Mutating an antibody Fv against a bacterial Rieske domain

The starting design was an antibody Fv whose heavy chain (HC) and light chain (LC) lay across neighbouring patches of a bacterial Rieske domain-containing protein. All structures and outcomes here reflect how a predictive model saw the interface, and none came from an experiment.

Target sequence: MKDGSRLNEVLLIRLESDALAPETRPYAPEGIVAYSAICTHEGCEVSAWRAEAKILECPCHASLFDPRDSARVVSGPARKRLSRLPLKIVDGALVAGGGFSGRVGFQPG

Starting design: VH: EVQLVQSGAEVKKPGASVKVSCKASGYTKKDGQYHWVRQAPGQGLEWMGRITDADGETNYAQKFQGRVTMTRDTSISTAYMELSRLRSDDTAVYYCARNTIEYWGQGTLVTVSS VL: QSVLTQPPSVSEAPRQRVTISCSGSSSNIGRYVVHWYQQLPGKAPKLLIYYNNYRPAGVSDRFSGSKSGTSASLAISGLQSEDEADYYCAAWDDSTDGDVFGGGTKLTVL

A model of the two together, with the target as the first chain:
Amino acid sequence: MKDGSRLNEVLLIRLESDALAPETRPYAPEGIVAYSAICTHEGCEVSAWRAEAKILECPCHASLFDPRDSARVVSGPARKRLSRLPLKIVDGALVAGGGFSGRVGFQPG
Amino acid sequence: EVQLVQSGAEVKKPGASVKVSCKASGYTKKDGQYHWVRQAPGQGLEWMGRITDADGETNYAQKFQGRVTMTRDTSISTAYMELSRLRSDDTAVYYCARNTIEYWGQGTLVTVSS
Amino acid sequence: QSVLTQPPSVSEAPRQRVTISCSGSSSNIGRYVVHWYQQLPGKAPKLLIYYNNYRPAGVSDRFSGSKSGTSASLAISGLQSEDEADYYCAAWDDSTDGDVFGGGTKLTVL
């Protein structure tokens, strides 16, 4: 597992608000979503972006996550969505609205 | 942009082993996976397993557990699939594919006959 | 037996539309994206549709994909003789902990 600063790595993605799942919209002001960058399969960095399909890919084992639906797994081997960082706008600035929605990264056992 | 070139056709007797190679060229070998898929004559595609290029981790279809070994040599961008204890119903064209089964090799015919 | 079920064959006249079905379960299509492959006679398979309904560059917009529940469909409009091929669906499957293909569908354009 990486040190604590790497566990806080965040993916910020701007999407069309009307493409977001209803459960995702409250956490995504102006269509901007934030997710942990640490893959839930074995802790690799989710570093690949399929721009046309707007799908996140972990390149280590090809797990796929849909950022429009709270980073839901849409192809394995990962079994859990990426943790979501809720966002809000305070005084015109985009800020975190709380902590990650669950444990970050690989979850043994 | 990725090209996969496989080794040539093989004829084997029952009980032997075969090792098919798949050389990748054209691009990065940093990320991705090699998949092996076979197709018996007149039959459909059958996924055999995959190997992750970066760490060599494998995942085999249950049907081939104990008979298949997948390896790769990152220094020459080549993946290998070895199938042991061959029988006549292993006669098939064996394909390698890369990334999320996006780029395909030309196929390697393996014929198992006595 | 294939985890994903496709009709063994379909046929339709030139310039018409055909659909090819792919039936799965909650452990695959019901949860995960579907890909489609075209295999022309004597050739290696080629990616035709990915992530349910996206086309790679170079694939005609006559090809489209959809999914509903635990089933997926490939539609081909404006059928041409060069569309005669075998078509396979594929998805991740939790029960086998790996990728699975449908049994394949032979398309004939009559």

Numbering runs sequentially along each chain and follows no antibody scheme. Binder residues are marked HC or LC, and unmarked residues belong to the target.

The HC sat on the target loop running from Pro59 to His61. HC Asp31 and HC Gly32 met Pro59, HC Thr52 met Cys60, and HC Gln33 and HC Glu57 hydrogen-bonded to His61. HC Asp55 and HC Glu57 lay near the similarly charged Glu42, while HC Glu102 formed a salt bridge with Arg50. On the other side, CDR-L1 followed the strand from Arg72 to Ser75, and the CDR-L2 tyrosines covered the surface around Ala53. In CDR-L3, LC Trp92 rested on Gly76 and Pro77, and LC Asp94 and LC Asp97 paired with Arg79. Each mutant was built on and compared with the template, meaning the best design up to that point.

The first mutant was HC G32S + LC Y51R. HC Gly32 in CDR-H1 shared a backbone hydrogen bond with Pro59, and LC Tyr51 in CDR-L2 lay against Arg50, Ala53, Ile55 and Leu64. By the model, this mutant was far less likely to bind. It could not be placed reliably on the target. An arginine probably suited neither the largely nonpolar patch nor the positive charge of Arg50, though the serine may also have disturbed the backbone contact.

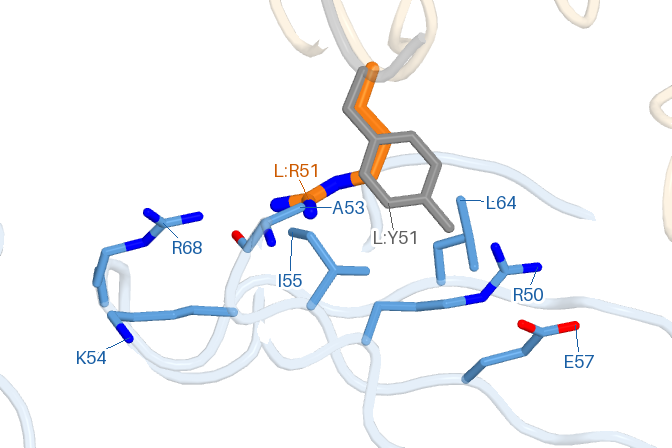
LC Y51R overlaid on the template's pose near Arg50, Ala53, Ile55 and Leu64, with the old side chain in gray, the new one in orange and target residues in blue. Only one of the repeated predictions is pictured each time, with dashes for its possible hydrogen bonds; the text follows the consensus of the predictions, so the two can differ.

HC G32N + LC Y32R changed the same glycine along with a CDR-L1 tyrosine that covered Val73, Val74 and Ser75. The result was a large predicted loss, and no dependable pose emerged. Glycine allows tight approaches and backbone angles that other residues resist, which could account for both HC Gly32 mutants. Each, however, also traded an interface tyrosine for arginine.

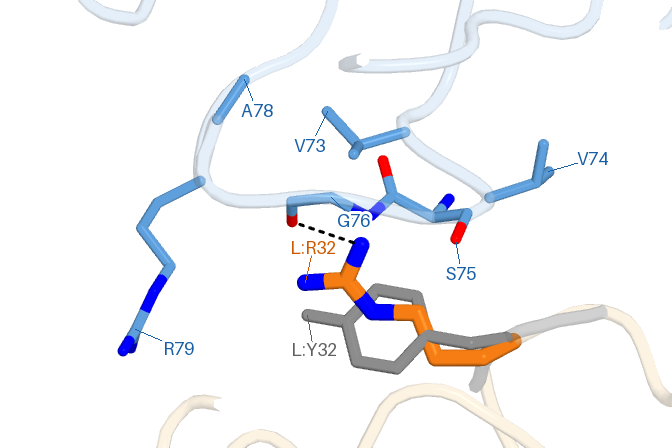
LC Y32R beside Val73, Val74 and Ser75.

In HC T52L + LC V33Y, both side chains grew. HC Thr52 in CDR-H2 had touched Cys60 and hydrogen-bonded to its backbone, while LC Val33 in CDR-L1 had lain against Val74, their backbones hydrogen-bonded. The pair was predicted to impair binding severely. The model found no convincing arrangement, perhaps because extra bulk at either site held the binder too far from the target's main chain.

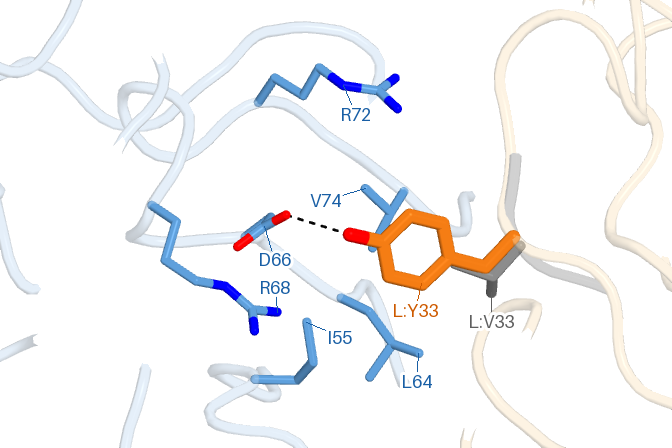
LC V33Y with Ile55, Leu64, Arg72 and Val74.

HC K29S + HC T52A returned to the threonine on Cys60 and also altered a CDR-H1 lysine that had no consistent contact with the target. This was predicted to be beneficial, and the mutant became the template. HC Ser29 stayed clear of the target, and HC Ala52 only grazed Cys60 and His61. The threonine's hydrogen bond was evidently dispensable. A smaller residue may have let the loop settle better, but the contacts offered no clear explanation.

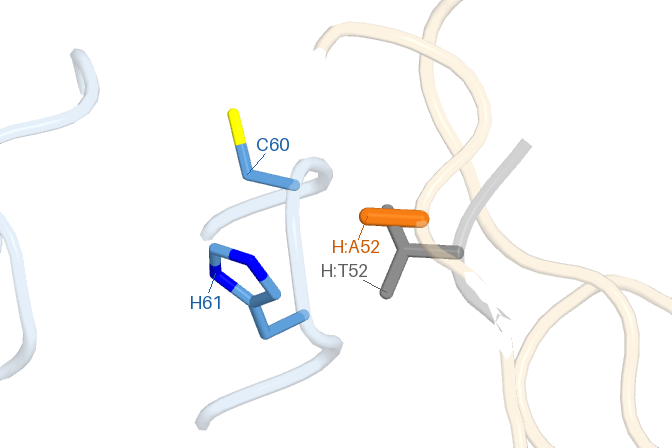
HC T52A next to Cys60 and His61.

Next came HC T100E + LC Y32S. HC Thr100 in CDR-H3 brushed Arg50, Glu57 and Ala62, and LC Tyr32 still covered Val73 to Ser75. The model judged the mutant less likely to bind. HC Glu100 leaned on Ala62 but brought its negative charge close to the target's Glu57, and LC Ser32 hardly reached Val74 and Ser75. HC Glu102 lost its salt bridge, while HC Gln33 and LC Trp92 gained hydrogen bonds to the backbones of Cys60 and Gly76, respectively. Repulsion and the missing ring plausibly outweighed those additions.

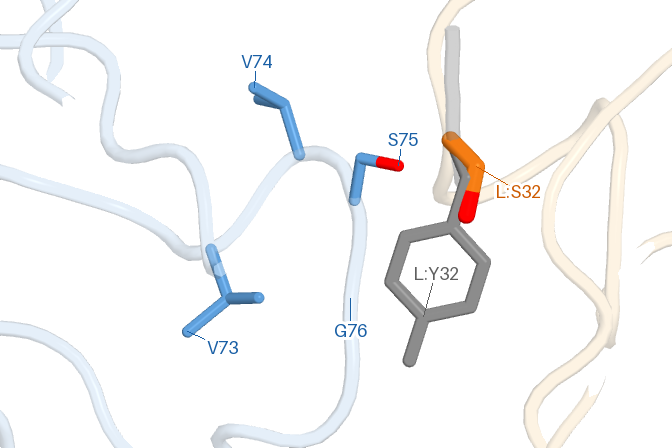
LC Y32S along Val73, Val74, Ser75 and Gly76.

HC Q33M + HC E57I swapped polar residues for hydrophobic ones. In the template, HC Gln33 in CDR-H1 touched Ala62 and hydrogen-bonded to its backbone, and HC Glu57 in CDR-H2 rested on His61 near Glu42. Binding was predicted to be greatly impaired, with no trustworthy pose. Removing a like charge was therefore not enough. The long methionine may have fitted poorly, or the His61 region may have needed the polar glutamate.

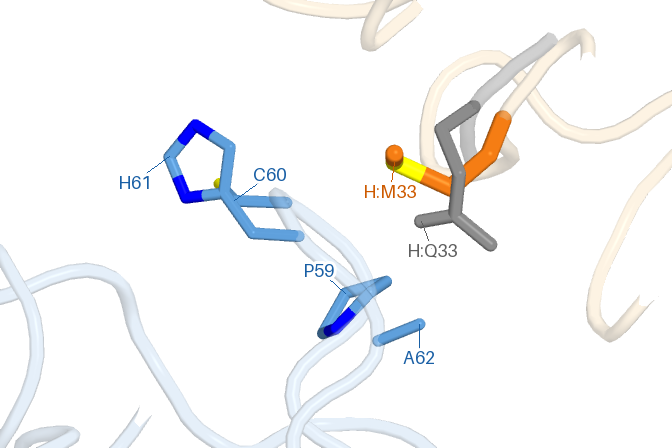
HC Q33M near Pro59, Cys60, His61 and Ala62.

HC Q33V + LC D94S replaced that glutamine again, together with the CDR-L3 aspartate that touched Arg79 and formed a salt bridge with it. The outcome was a predicted gain, and both mutations were carried forward in a new template. HC Val33 lay against His61, and LC Ser94 made no lasting contact. HC Ala54 now reached Cys60, HC Asp55 pressed on His61, and LC Trp92 hydrogen-bonded to the Gly76 backbone, although LC Tyr32 slipped off Val73. The compact valine may have drawn CDR-H2 closer, while LC Asp97 remained to pair with Arg79.

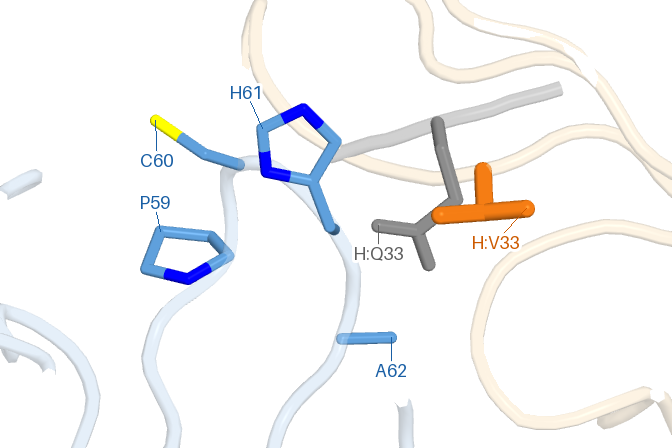
HC Q33V among Pro59, Cys60, His61 and Ala62.

HC R50I + HC E102W took out a CDR-H2 arginine that hydrogen-bonded to the His61 backbone and the CDR-H3 glutamate paired with the target's Arg50. The change was predicted to be strongly deleterious. HC Ile50 had no persistent contact, and HC Trp102 lay on Arg50 without offering a countercharge. HC Val33 picked up Ala62, but HC Ala54 left Cys60 and HC Asp55 no longer pressed on His61. Isoleucine has no side-chain hydrogen bond donor, so a lost anchor on this loop was a likely contributor.

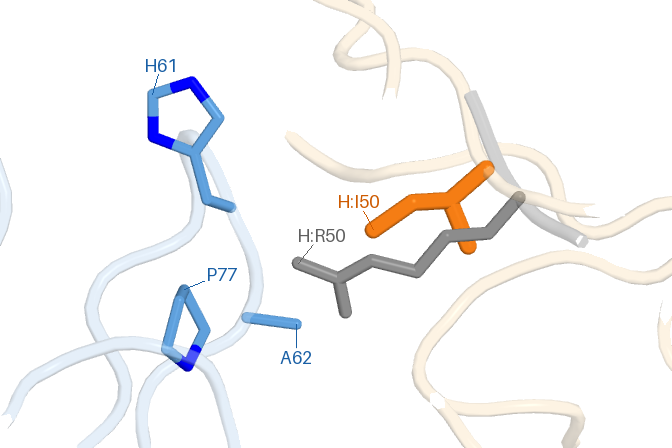
HC R50I with His61, Ala62 and Pro77.

HC R50L + LC W92I combined another substitution of that arginine with one at the tryptophan that covered Gly76 and Pro77 and bonded to the Gly76 backbone. Here the predicted loss was large, and the model settled on no clear complex. Neither aliphatic side chain could donate a hydrogen bond, and isoleucine presumably could not match the indole's broad face against the glycine and proline.

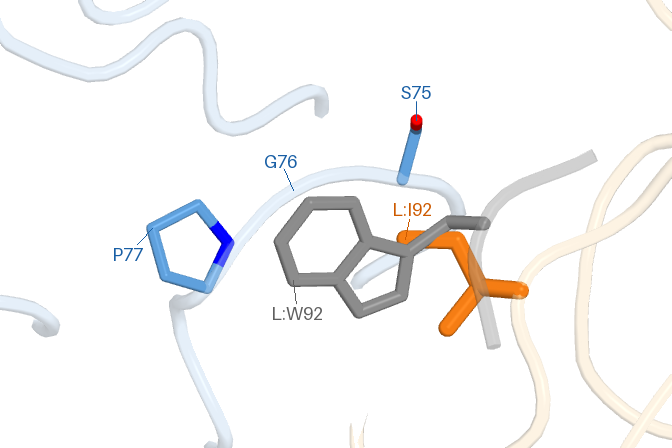
LC W92I beside Ser75, Gly76 and Pro77.

LC R31L + LC Y32V altered neighbours in CDR-L1. LC Arg31 hydrogen-bonded through its backbone to Arg72, and LC Tyr32 lay over Val74 and Ser75. The mutant was much less likely to bind, by the model, and its position on the target was uncertain. Leucine retained the backbone groups for that bond, so suspicion fell on the loss of the tyrosine ring or on a change in loop shape.

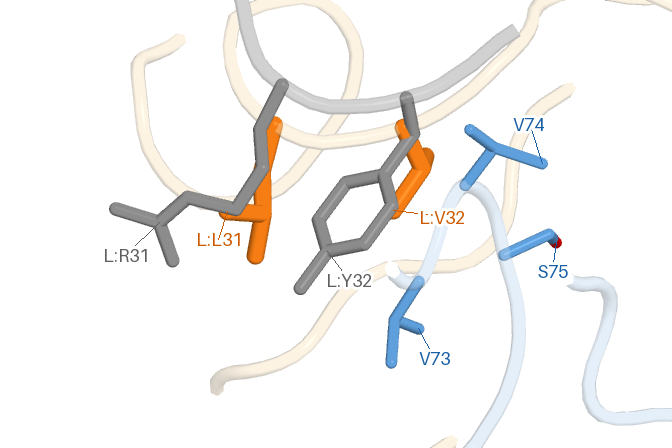
LC R31L + LC Y32V along Val73, Val74 and Ser75.

HC D55L + LC R31D changed the same LC arginine and the CDR-H2 aspartate that sat near Glu42, touching and hydrogen-bonding to His61. The pair was predicted to be highly deleterious. LC Asp31 kept the backbone bond to Arg72, whereas HC Leu55 lay on Cys60 instead of His61. HC Ala52 gained contact with Cys60 as HC Ala54 lost it, HC Thr100 bonded to Arg50, and LC Trp92 lost its bond to Gly76. The aspartate's hold on His61 may have been worth more than relief from Glu42, although the LC charge reversal could also have mattered.

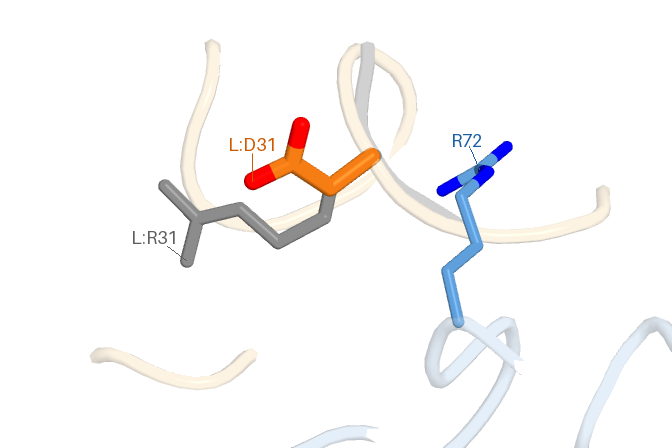
LC R31D next to Arg72.

HC D31M + LC Y54M placed methionine in both chains. HC Asp31 in CDR-H1 had touched Pro59, and LC Tyr54 in CDR-L2 had covered Glu52 and Ala53 and hydrogen-bonded to Arg68. The effect was predicted to be neutral, so the template stayed. HC Met31 reached both Pro59 and Cys60, LC Met54 still covered Glu52 and Ala53, and LC Tyr32 regained Val73. Hydrogen bonds went missing at Arg68, between HC Glu57 and His61, and between LC Trp92 and Gly76. Added packing may have roughly balanced them.

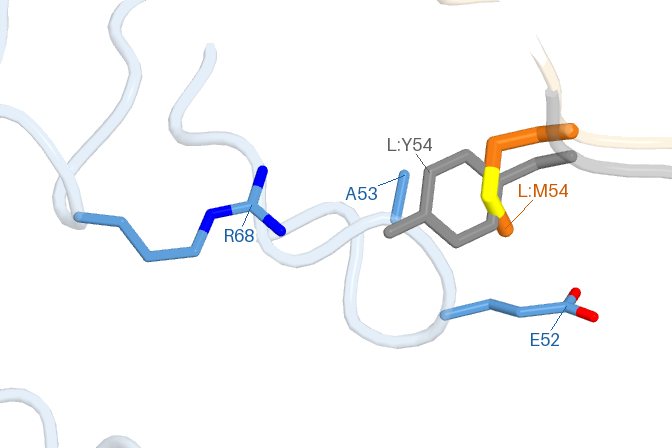
LC Y54M with Glu52, Ala53 and Arg68.

In LC Y32H + LC Y54F, other rings replaced the tyrosines lying on Val74 and Ser75 and on Glu52 and Ala53. Predicted binding was essentially unchanged, and the mutations were not kept. Both new rings preserved that packing. The bond to Arg68 and the HC Glu102 salt bridge disappeared, while the backbone of LC Ser94 bonded to Arg79. Side-chain shape seemed to matter more than either hydroxyl, and the salt bridge did not appear essential.

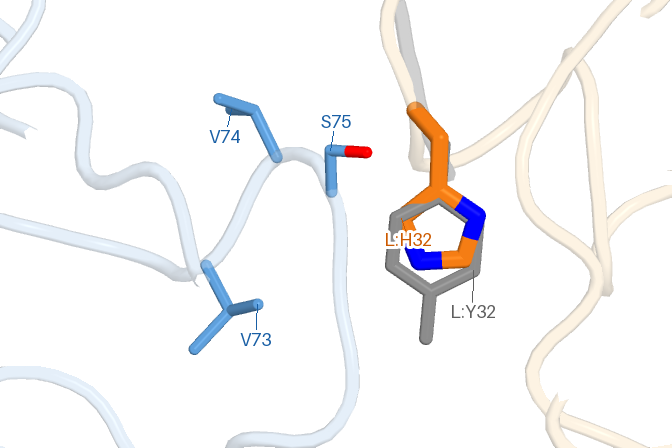
LC Y32H against Val73, Val74 and Ser75.

LC V33A + LC W92S shrank the valine on Val74 and the tryptophan on Gly76 and Pro77. A large predicted loss followed, with no credible pose. Together the mutations probably stripped too much nonpolar surface from this stretch of the target, though their separate shares were unknown.

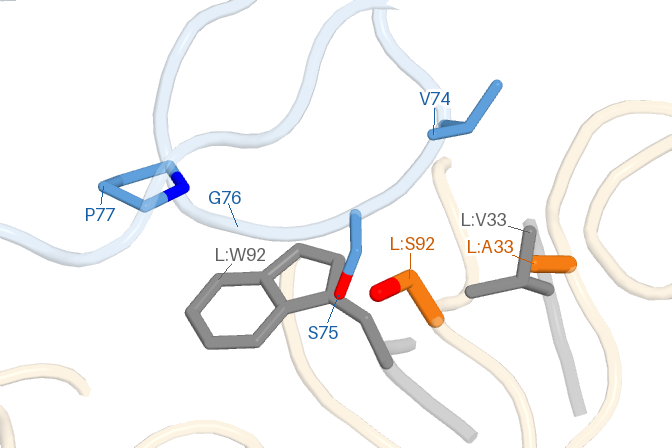
LC V33A + LC W92S near Val74, Ser75, Gly76 and Pro77.

HC A54R + LC Y50G changed the CDR-H2 alanine touching Cys60 and a framework tyrosine that hydrogen-bonded to Glu52. The mutant was predicted to improve binding and became the template. HC Arg54 stayed on Cys60, LC Gly50 had no regular contact, and LC Tyr32 recovered Val73. The arginine may have offset the negative charge of its acidic CDR-H2 neighbours, or the glycine may have given the LC room to settle. The contacts did not decide between these ideas.

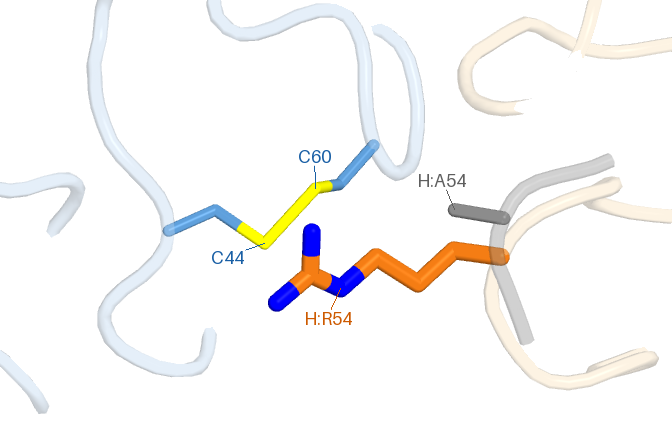
HC A54R beside Cys44 and Cys60.

That mutant was the best design overall. It carried HC K29S + Q33V + T52A + A54R and LC Y50G + D94S, had a confidently modelled interface, and was far more likely to bind than the starting design, by the model.

Final design: VH: EVQLVQSGAEVKKPGASVKVSCKASGYTSKDGVYHWVRQAPGQGLEWMGRIADRDGETNYAQKFQGRVTMTRDTSISTAYMELSRLRSDDTAVYYCARNTIEYWGQGTLVTVSS VL: QSVLTQPPSVSEAPRQRVTISCSGSSSNIGRYVVHWYQQLPGKAPKLLIGYNNYRPAGVSDRFSGSKSGTSASLAISGLQSEDEADYYCAAWDSSTDGDVFGGGTKLTVL

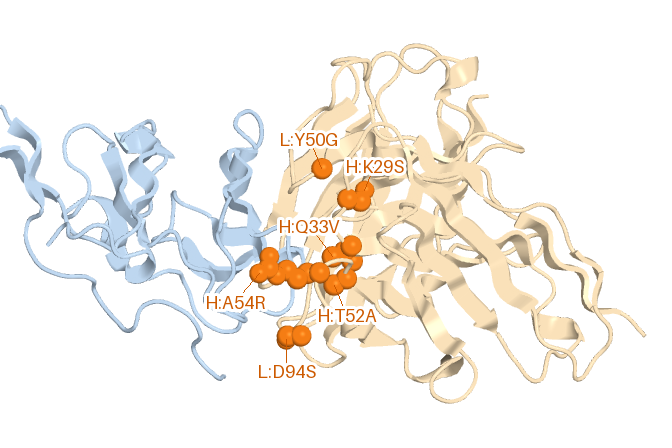
The whole final complex, with the target in pale blue, the binder in pale orange and side chains that differ from the start as orange spheres.

Because every mutant changed two residues, the preferences at single positions remained inferences. At the Pro59 to His61 loop, the predictions favored small residues, namely HC Gly32, HC Val33 and HC Ala52, backed by HC Arg50 and HC Asp55 as hydrogen bond partners for His61. Along Arg72 to Pro77, they favored LC Arg31, a ring at LC position 32, a snug LC Val33 and the broad indole of LC Trp92. The best design also kept LC Tyr51 on the Ile55 and Leu64 patch, LC Asp97 opposite Arg79 and HC Glu102 opposite Arg50. HC position 31 and LC position 54 tolerated other side chains that preserved their packing. The changes to avoid, by the model, were added bulk at the close backbone contacts, small or positively charged replacements for the central LC rings, an acid facing the target's Glu57, and hydrophobic replacements for the charged CDR-H2 residues around His61.